# Reading a nanobody interface, swap by swap

The target is a SnoaL-like domain protein from Roseobacteraceae: MSDAIIQFFAAWGMEDAEARATSIRDSVAPAFHYLDPRTPEPISSFDDLVAYVAMYTQFAPGASAEVRNLSETSGHFRATVAFCMADGQVQMGQYFIECDTDNRPLRLIGFAGLGDPA

The starting binder is a nanobody of 122 residues: QVQLVESGGGLVQAGGSLRLSCAASGRTESIDIMAWFRRAPGKEREFVAAIFIKGGTAYYTDSVKGRFTISRDHAKNTVSLQMNSLRPEDTAVYYCAAVDLGSNGELKILSWGQGTRVTVSA

Computed backbone of the complex, before any changes:
Amino acid sequence: MSDAIIQFFAAWGMEDAEARATSIRDSVAPAFHYLDPRTPEPISSFDDLVAYVAMYTQFAPGASAEVRNLSETSGHFRATVAFCMADGQVQMGQYFIECDTDNRPLRLIGFAGLGDPA
Amino acid sequence: QVQLVESGGGLVQAGGSLRLSCAASGRTESIDIMAWFRRAPGKEREFVAAIFIKGGTAYYTDSVKGRFTISRDHAKNTVSLQMNSLRPEDTAVYYCAAVDLGSNGELKILSWGQGTRVTVSA
């Protein structure tokens, strides 16, 4: 299992801003690209990624993200992530994640929902 | 020390469009993110959209994605929210917010605008 993927999403629930920024920095590759349905353009700077995650944690206090399932094919991962609100609401997403040779996320692409087959 | 002035609110029919603007003045060098929030009658304020000033990356709440576009004007310290395909549930007072990303990633709202009312009739 890639501990870096778990660490990255665990940061989405950290209240302490310095610890959150450090955890994000320690988890992603230096040349990362991050996308999800709410980011029409890729995030590829550390400061912007920290700000983006901080918006989740600070504009929705008590919110968190939890990796519920992780599958791997040759350094590529499908992560099923639960975005949990303090009031108990849960929004599911899935991420395609490509890691670098040091097993750090290099490309993270998020999708809304679970992708149910037709 | 940051002043925000919203404009562009009004009455519009469902399916219509409206553009909101937010002009920032004062000590604007500390603004990292400009955001729009809204408060519908009888409801809590909710996040709508944000734009990172340095990189221009935009972020939207799910209910407005594909219909609203946040953008900035580099030369004028102005952020706009283009609202298309408006629905009655978009009726709210819309507030602009200036946000500072502290050195440790701590977000602080520096200022709120006065709000501009948007009413979408059926």
């Amino acid at each position: 299992m890639s501990d870096a993927i778990i660490q990255f999403f665990a940061a989405w629930g950290m209240e302490d801003a310095e610890a959150r920024a450090t955890s994000i920095r320690d988890s992603v590759a230096p040349a990362f690209h991050y996308l999800d349905p709410r980011t029409p353009e890729p995030i590829s700077s550390f400061d912007d990624l920290v700000a983006y995650v901080a918006m989740y944690t600070q504009f929705a206090p008590g919110a968190s993200a939890e990796v519920r399932n992780l599958s791997e094919t040759s350094g590529h991962f499908r992560a099923t992530v639960a975005f949990c609100m303090a009031d108990g609401q849960v929004q599911m997403g899935q991420y395609f994640i490509e890691c670098d040779t040091d097993n750090r996320p290099l490309r993270l692409i998020g999708f809304a929902g679970l992708g149910d087959p037709a | 020390q940051v002043q925000l002035v919203e404009s562009g609110g009004g009455l519009v029919q469902a399916g219509g469009s409206l553009r909101l603007s937010c002009a920032a003045s004062g000590r604007t060098e500390s603004i990292d993110i400009m955001a729009w929030f809204r408060r519908a009658p009888g409801k809590e304020r909710e996040f709508v959209a944000a734009i990172f000033i340095k990189g221009g990356t935009a972020y939207y709440t799910d209910s407005v994605k594909g219909r609203f576009t946040i953008s900035r004007d580099h030369a004028k310290n102005t952020v706009s929210l283009q609202m298309n395909s408006l629905r009655p549930e978009d009726t709210a007072v819309y507030y602009c917010a200036a946000v500072d990303l502290g050195s440790n990633g701590e977000l602080k709202i520096l200022s709120w605008g006065q709000g501009t009312r948007v009413t979408v009739s059926a």

The site centers on a helical stretch of the target that presents Asp47, Asp48, Val50, Ala51, Tyr52, Ala54, Met55, Gln58 and Phe59. Nearby are a loop running from Pro37 to Ile43 and a second helical patch of Ala17, Glu18, Arg20 and Ala21.

Every structure here is predicted, and every binding verdict is computed from those structures rather than measured. Each mutant is compared with the parent sequence, meaning the best design so far. Residues are numbered sequentially along each chain, without an antibody numbering scheme.

## 1. Gly105His

With Gly105His in the binder's CDR3 loop, the complex is predicted to hold together less tightly than with the parent sequence. Histidine adds a ring where there was no side chain, but neither version can be placed reliably on the target, so contacts cannot explain the drop. Gly105 stays.

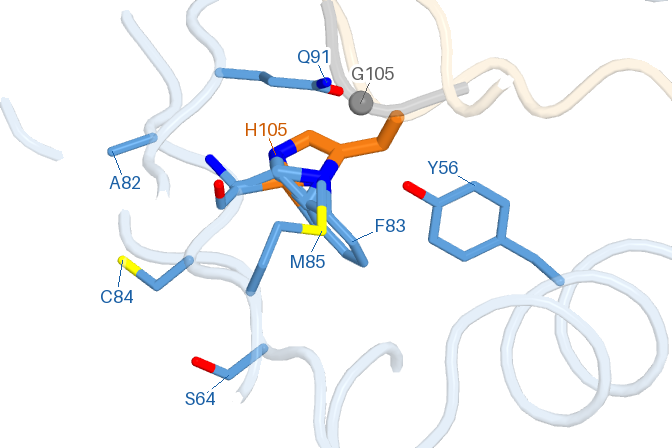
Gly105His, with the old binder laid onto the new pose, the old side chain in gray, the new one in orange, and target Tyr56, Ser64, Phe83, Met85 and their neighbors in blue. The close-ups each come from a single predicted structure, whose polar contacts are dashed; the text goes by what most predictions agree on, which may be fewer bonds.

## 2. Gly105Glu

The binder with Gly105Glu is predicted to underperform the parent sequence. This swap brings a negative charge to the same CDR3 position. The binding geometry is uncertain both before and after, which leaves the cause open, and glycine is kept.

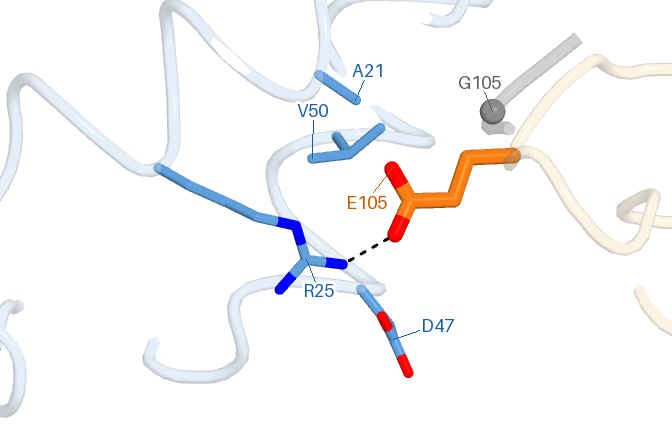
Gly105Glu, shown with target Ala21, Arg25, Asp47 and Val50.

## 3. Asp32Phe

Judged against the parent sequence, Asp32Phe in CDR1 confers greatly improved predicted binding. The nanobody now takes up a well-defined position, with Phe32 resting against target Asp47 and Ala51. The old aspartate was probably repelled by the target's Asp47 and Asp48, whereas a neutral ring can lie over the small alanine beside them. Phe32 joins the parent sequence.

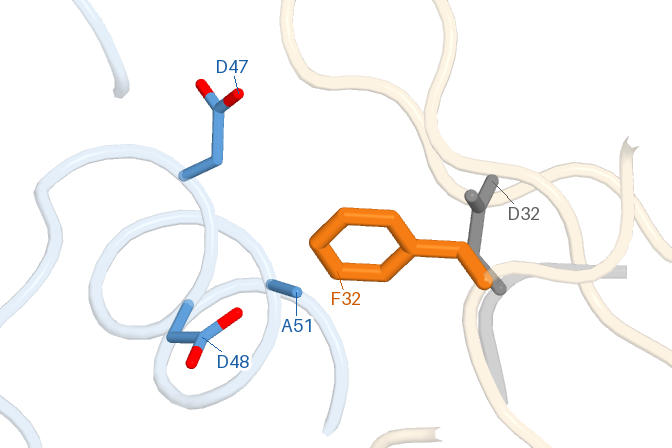
Asp32Phe beside target Asp47, Asp48 and Ala51.

## 4. Gly105Ala

Built from the updated parent sequence, the Gly105Ala mutant is predicted to be the weaker binder. Gly105 only brushes the target, around Ala17, Arg20, Ala21, Val50, Ala54 and Gln58. Alanine settles against Ala17 and binder Phe52 picks up target Ala51, but binder Ile109 loses target Phe59.

With three different replacements faring worse, CDR3 may need glycine's flexibility or tiny size here. Gly105 remains.

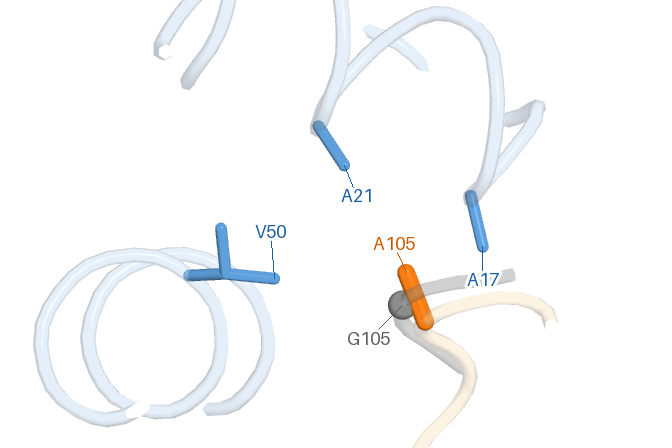
Gly105Ala with target Ala17, Ala21 and Val50.

## 5. Phe32Leu and Ile109Pro

With Phe32Leu in CDR1 and Ile109Pro in CDR3, affinity is expected to decrease. Leu32 merely grazes target Asp48 and Ala51, and Pro109 gives up isoleucine's contact with target Phe59.

The nanobody shifts, bringing its Ile33 and Phe52 onto target Met55 and its Phe47 onto target Phe59. Meanwhile Phe52 leaves target Asp48, and binder Tyr60 loses target Pro40 and a backbone hydrogen bond to target Arg38. Either swap could be responsible, and neither is kept.

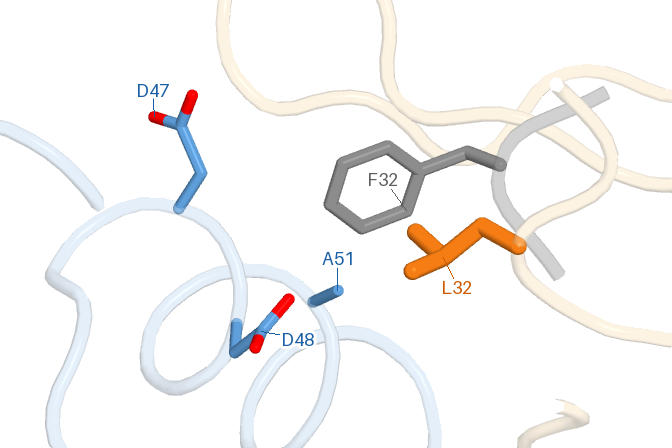
Phe32Leu next to target Asp47, Asp48 and Ala51.

## 6. Ile109Leu

For Ile109Leu, predicted affinity is compromised. Leucine makes no lasting target contact where isoleucine leans on Phe59. Binder Tyr60 also loses its backbone hydrogen bond to target Arg38, although binder Phe52 gains target Ala51. The two side chains are isomers, so the position of the branch seems to matter. Ile109 stays.

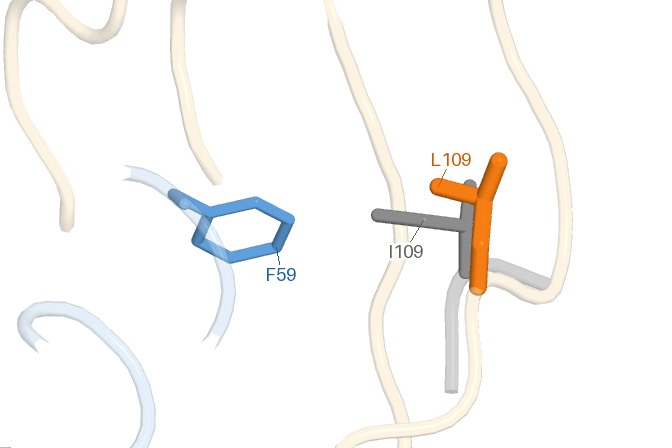
Ile109Leu and target Phe59.

## 7. Glu106Leu

The Glu106Leu mutant is modelled to bind far less tightly than the parent sequence. Glu106, in CDR3, lies against target Ala17, and with leucine there the complex has no dependable arrangement. That contact alone does not explain so large a loss, though a partly exposed position may prefer a polar side chain. Glu106 is retained.

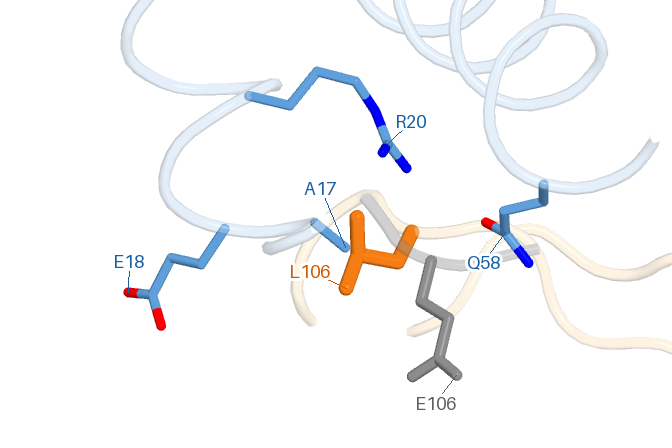
Glu106Leu laid onto the parent sequence's pose, with target Ala17, Glu18, Arg20 and Gln58.

## 8. Tyr59Trp and Leu107Thr

The binder with Tyr59Trp in CDR2 and Leu107Thr in CDR3 is predicted to outbind the parent sequence. Trp59 keeps tyrosine's contacts with target Tyr52 and Met55, and its larger ring also reaches Thr39.

Thr107 covers target Ala51, Ala54 and Met55 as leucine did. It gives up packing against Gln58 and Phe59, but the position still hydrogen bonds to Gln58. Binder Phe52 also gains target Ile43. Broader contact with the target's loop may explain the improvement, though the credit cannot be divided. Both swaps are carried forward.

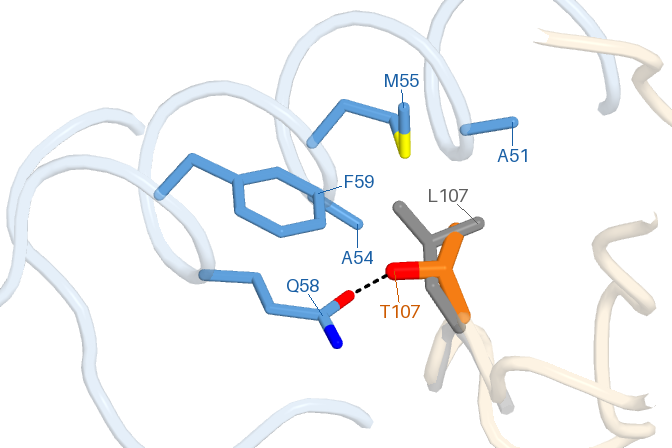
Leu107Thr among target Ala51, Ala54, Met55, Gln58 and Phe59.

## 9. Phe52Tyr and Thr57Asn

Relative to the new parent sequence, the CDR2 swaps Phe52Tyr and Thr57Asn confer sharply diminished predicted binding. Phe52 sits against target Ile43 and Asp48, while Thr57 skims Glu41, Pro42 and Ile43. The mutant cannot be placed with confidence. Tyrosine's hydroxyl may be hard to accommodate, but the asparagine could also be at fault. Both are dropped.

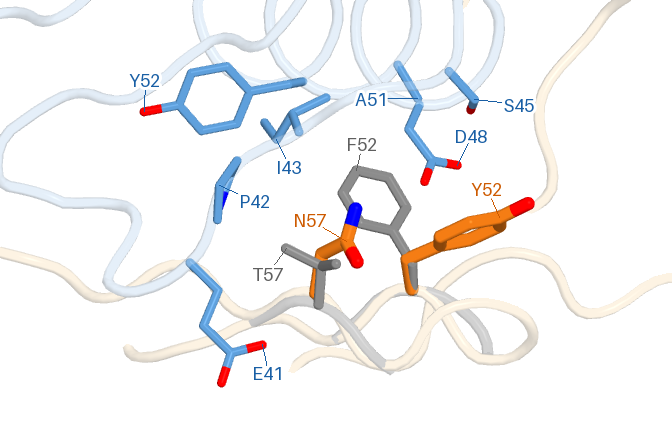
Phe52Tyr and Thr57Asn laid onto the parent sequence's pose, near target Glu41, Pro42, Ile43, Asp48 and Tyr52.

## 10. Ile109Tyr

Made from the same parent sequence, the Ile109Tyr mutant is computed to be much the weaker binder. Ile109 now has only glancing contact with target Gln58 and Phe59, yet tyrosine leaves the nanobody without a clear binding position. Together with the leucine result, this suggests that isoleucine's shape helps organize CDR3. It stays.

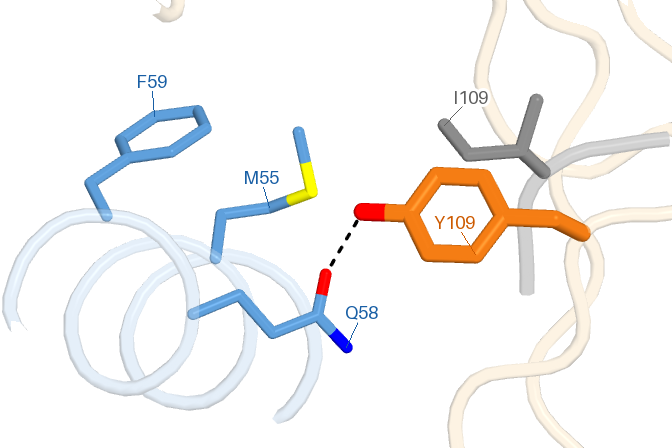
Ile109Tyr with target Met55, Gln58 and Phe59.

## 11. Phe32Val

With Phe32Val, affinity is expected to fall steeply. Phe32 spans target Asp47, Asp48 and Ala51, and valine, probably too short, holds none of them. Binder Thr107 also loses target Ala51, while binder Phe52 trades target Ile43 for Ala51. The parent sequence is unchanged.

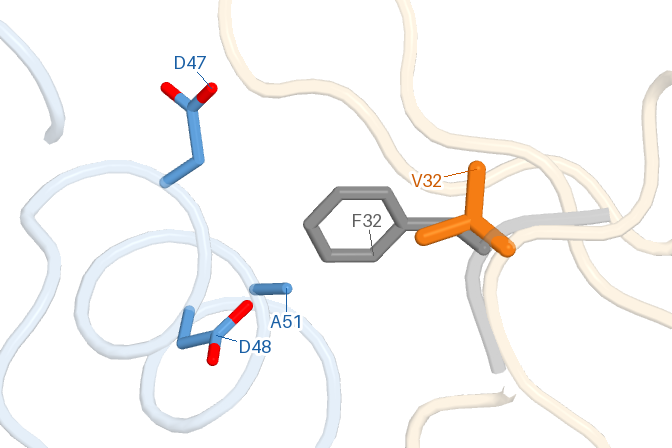
Phe32Val alongside target Asp47, Asp48 and Ala51.

## 12. Trp59His

Predicted affinity for Trp59His is badly compromised. Tryptophan bridges Thr39 in the target's loop and Tyr52 and Met55 in its helix, whereas the histidine mutant has no reliable binding mode. A smaller, more polar ring likely covers this largely nonpolar patch poorly. Trp59 is kept.

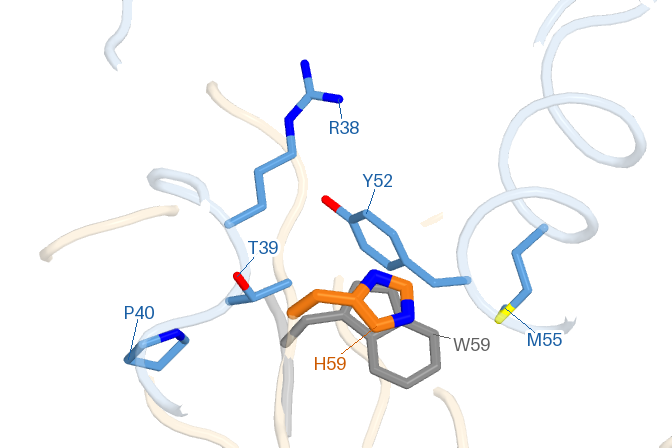
Trp59His with target Arg38, Thr39, Pro40, Tyr52 and Met55.

## 13. Leu101Val and Thr107His

With Leu101Val and Thr107His in CDR3, the complex is predicted to be far looser than with the parent sequence. Leu101 normally meets target Asp47 and Ala51, and Thr107 fits against the same helix while hydrogen bonding to Gln58. The mutant's placement is uncertain. Valine may be too short, histidine too bulky, or both, and neither goes forward.

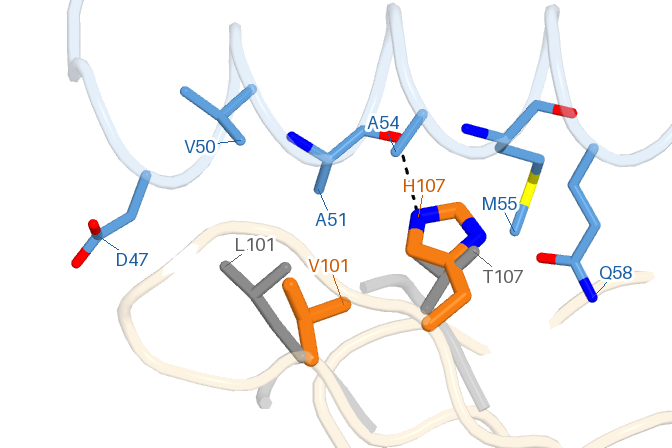
Leu101Val and Thr107His along target Asp47, Val50, Ala51, Ala54, Met55 and Gln58.

## 14. Trp59Gln

The binder with Trp59Gln is predicted to underperform the parent sequence by a wide margin. No trustworthy arrangement replaces the one in which tryptophan touches target Thr39, Tyr52 and Met55. Glutamine, like histidine, is smaller and more polar, which strengthens the case for a broad aromatic face. Trp59 stays.

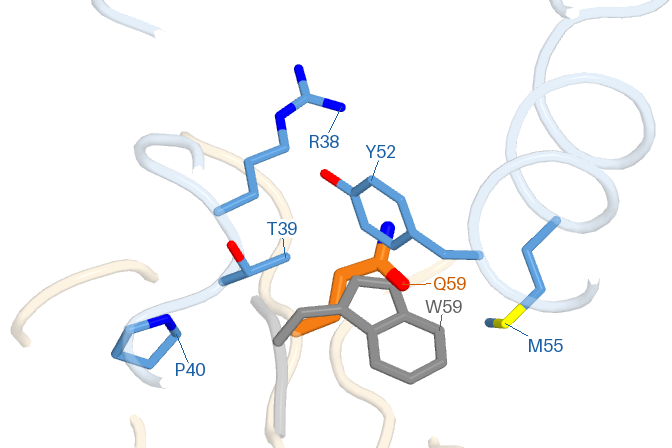
Trp59Gln near target Arg38, Thr39, Pro40, Tyr52 and Met55.

## 15. Phe32Met

Judged against the parent sequence, Phe32Met confers greatly diminished binding in the model. Methionine reaches the same target residues, Asp47, Asp48 and Ala51, and binder Phe47 even gains target Phe59, so the contacts do not explain the loss. Perhaps a flexible chain cannot match the fit of a flat, rigid ring. Phe32 remains.

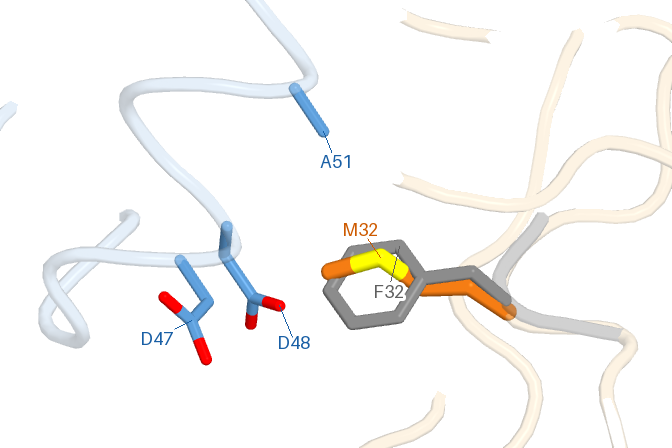
Phe32Met with target Asp47, Asp48 and Ala51.

## 16. Phe32Asn and Leu101Ser

Adding Phe32Asn and Leu101Ser to the parent sequence gives a much weaker predicted binder. Both original side chains cover target Asp47 and Ala51, but Asn32 has no stable partner and Ser101 only grazes Ala51.

Binder Thr107 loses Ala51 too, and binder Phe52 moves onto it from target Ile43. A backbone hydrogen bond from binder Asn104 to target Glu18 disappears as one from binder Gly105 to target Arg20 forms. Lost nonpolar packing is the likely cost, and both swaps are discarded.

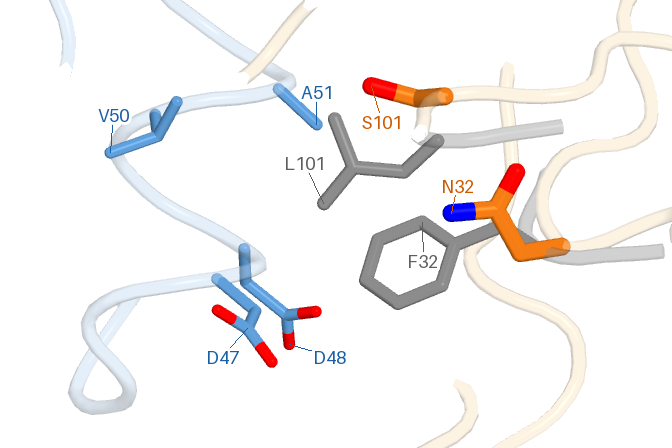
Phe32Asn and Leu101Ser beside target Asp47, Asp48, Val50 and Ala51.

## 17. Leu101Arg

With Leu101Arg, affinity is expected to drop sharply. Leucine touches target Asp47 and Ala51, so a positive charge might seem a natural partner for the aspartate, yet the mutant has no convincing placement. The spot appears to favor compact nonpolar packing over a long, charged side chain. Leu101 is retained.

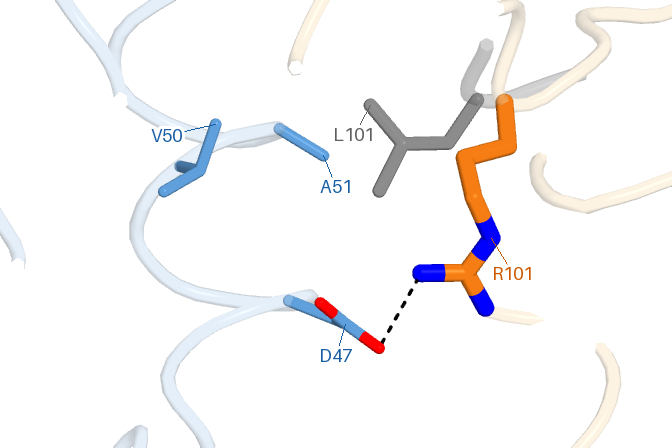
Leu101Arg with target Asp47, Val50 and Ala51.

## 18. Phe52Trp and Leu101Thr

For Phe52Trp with Leu101Thr, computed affinity is severely compromised. The first swap enlarges the ring facing target Ile43 and Asp48, and the second puts a shorter, polar residue opposite Asp47 and Ala51. The resulting geometry is unreliable, so crowding at one position cannot be told from lost packing at the other. Neither is kept.

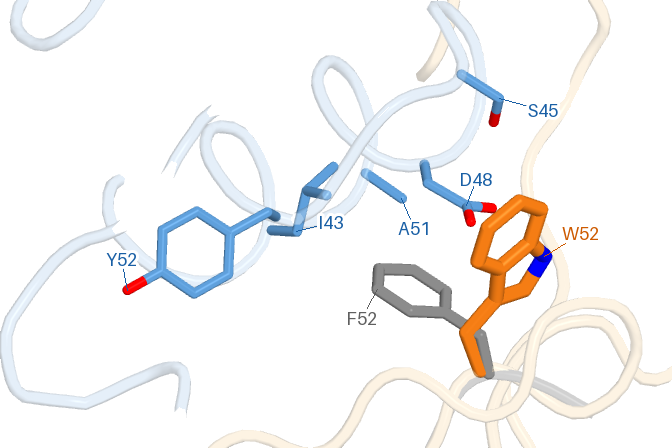
Phe52Trp laid onto the parent sequence's pose, with target Ile43, Ser45, Asp48, Ala51 and Tyr52.

## 19. Gly55Ser

The Gly55Ser mutant is predicted to bind more tightly than the parent sequence. Gly55, in CDR2, has no consistent contact with the target, while serine forms a hydrogen bond to target Asp48. A small hydroxyl group suits a carboxylate and probably adds this bond without crowding its neighbors. Ser55 is adopted.

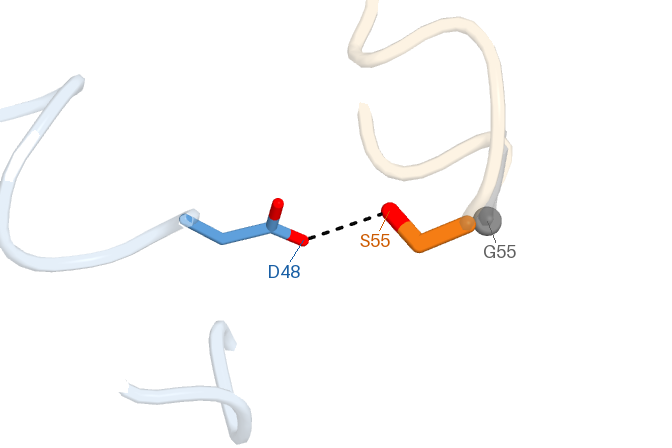
Gly55Ser and target Asp48.

## The best design

The best design of the series carries Asp32Phe, Gly55Ser, Tyr59Trp and Leu107Thr. It has a confidently modelled interface and is predicted to bind far better than the starting nanobody.

Its sequence is: QVQLVESGGGLVQAGGSLRLSCAASGRTESIFIMAWFRRAPGKEREFVAAIFIKSGTAWYTDSVKGRFTISRDHAKNTVSLQMNSLRPEDTAVYYCAAVDLGSNGETKILSWGQGTRVTVSA

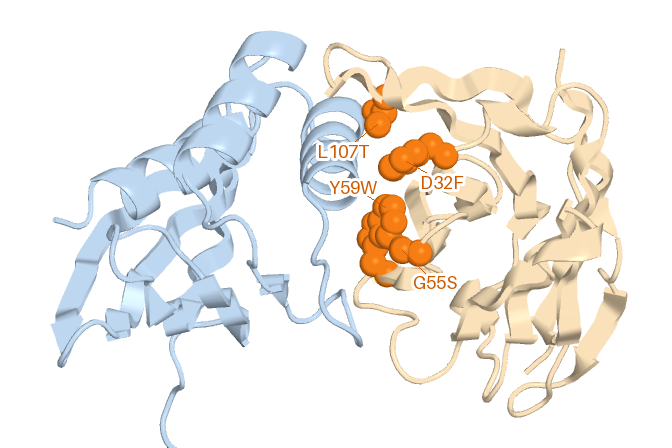
The whole complex, with the target in pale blue, the binder in pale orange, and the side chains that differ from the start as orange spheres.

## What this target wants from a binder

The predictions favor nonpolar cover around target Ala51, even with Asp47 and Asp48 next door. Binder Phe32 and Leu101 provide it. At position 32, aspartate, valine and methionine each fall far short of phenylalanine, and at 101 arginine is a poor substitute for leucine. The polar partner that does help at this acidic patch is a small, neutral hydrogen bond donor, binder Ser55.

Between the target's loop and helix, the models favor aromatic rings: binder Phe52 against target Ile43, Asp48 and Tyr52, and binder Trp59 against target Thr39, Tyr52 and Met55. Farther along the helix, binder Thr107 combines compact packing with a hydrogen bond to target Gln58. Binder positions 52 and 107 change only alongside other swaps, so their individual preferences are less certain.

The framework contributes as well. Binder Tyr60 makes a backbone hydrogen bond and Asp62 a salt bridge with target Arg38, and binder Lys65 bonds to the backbone of target Pro37. Binder Phe37 meets target Phe59, while in the CDRs Ile33 touches target Met55 and Asn104 pairs backbones with target Glu18.

Finally, the predictions argue against smaller, polar residues at binder position 59, and for keeping Gly105, Glu106 and Ile109 in CDR3. Those three touch the target only modestly, yet every replacement tried lowers predicted binding.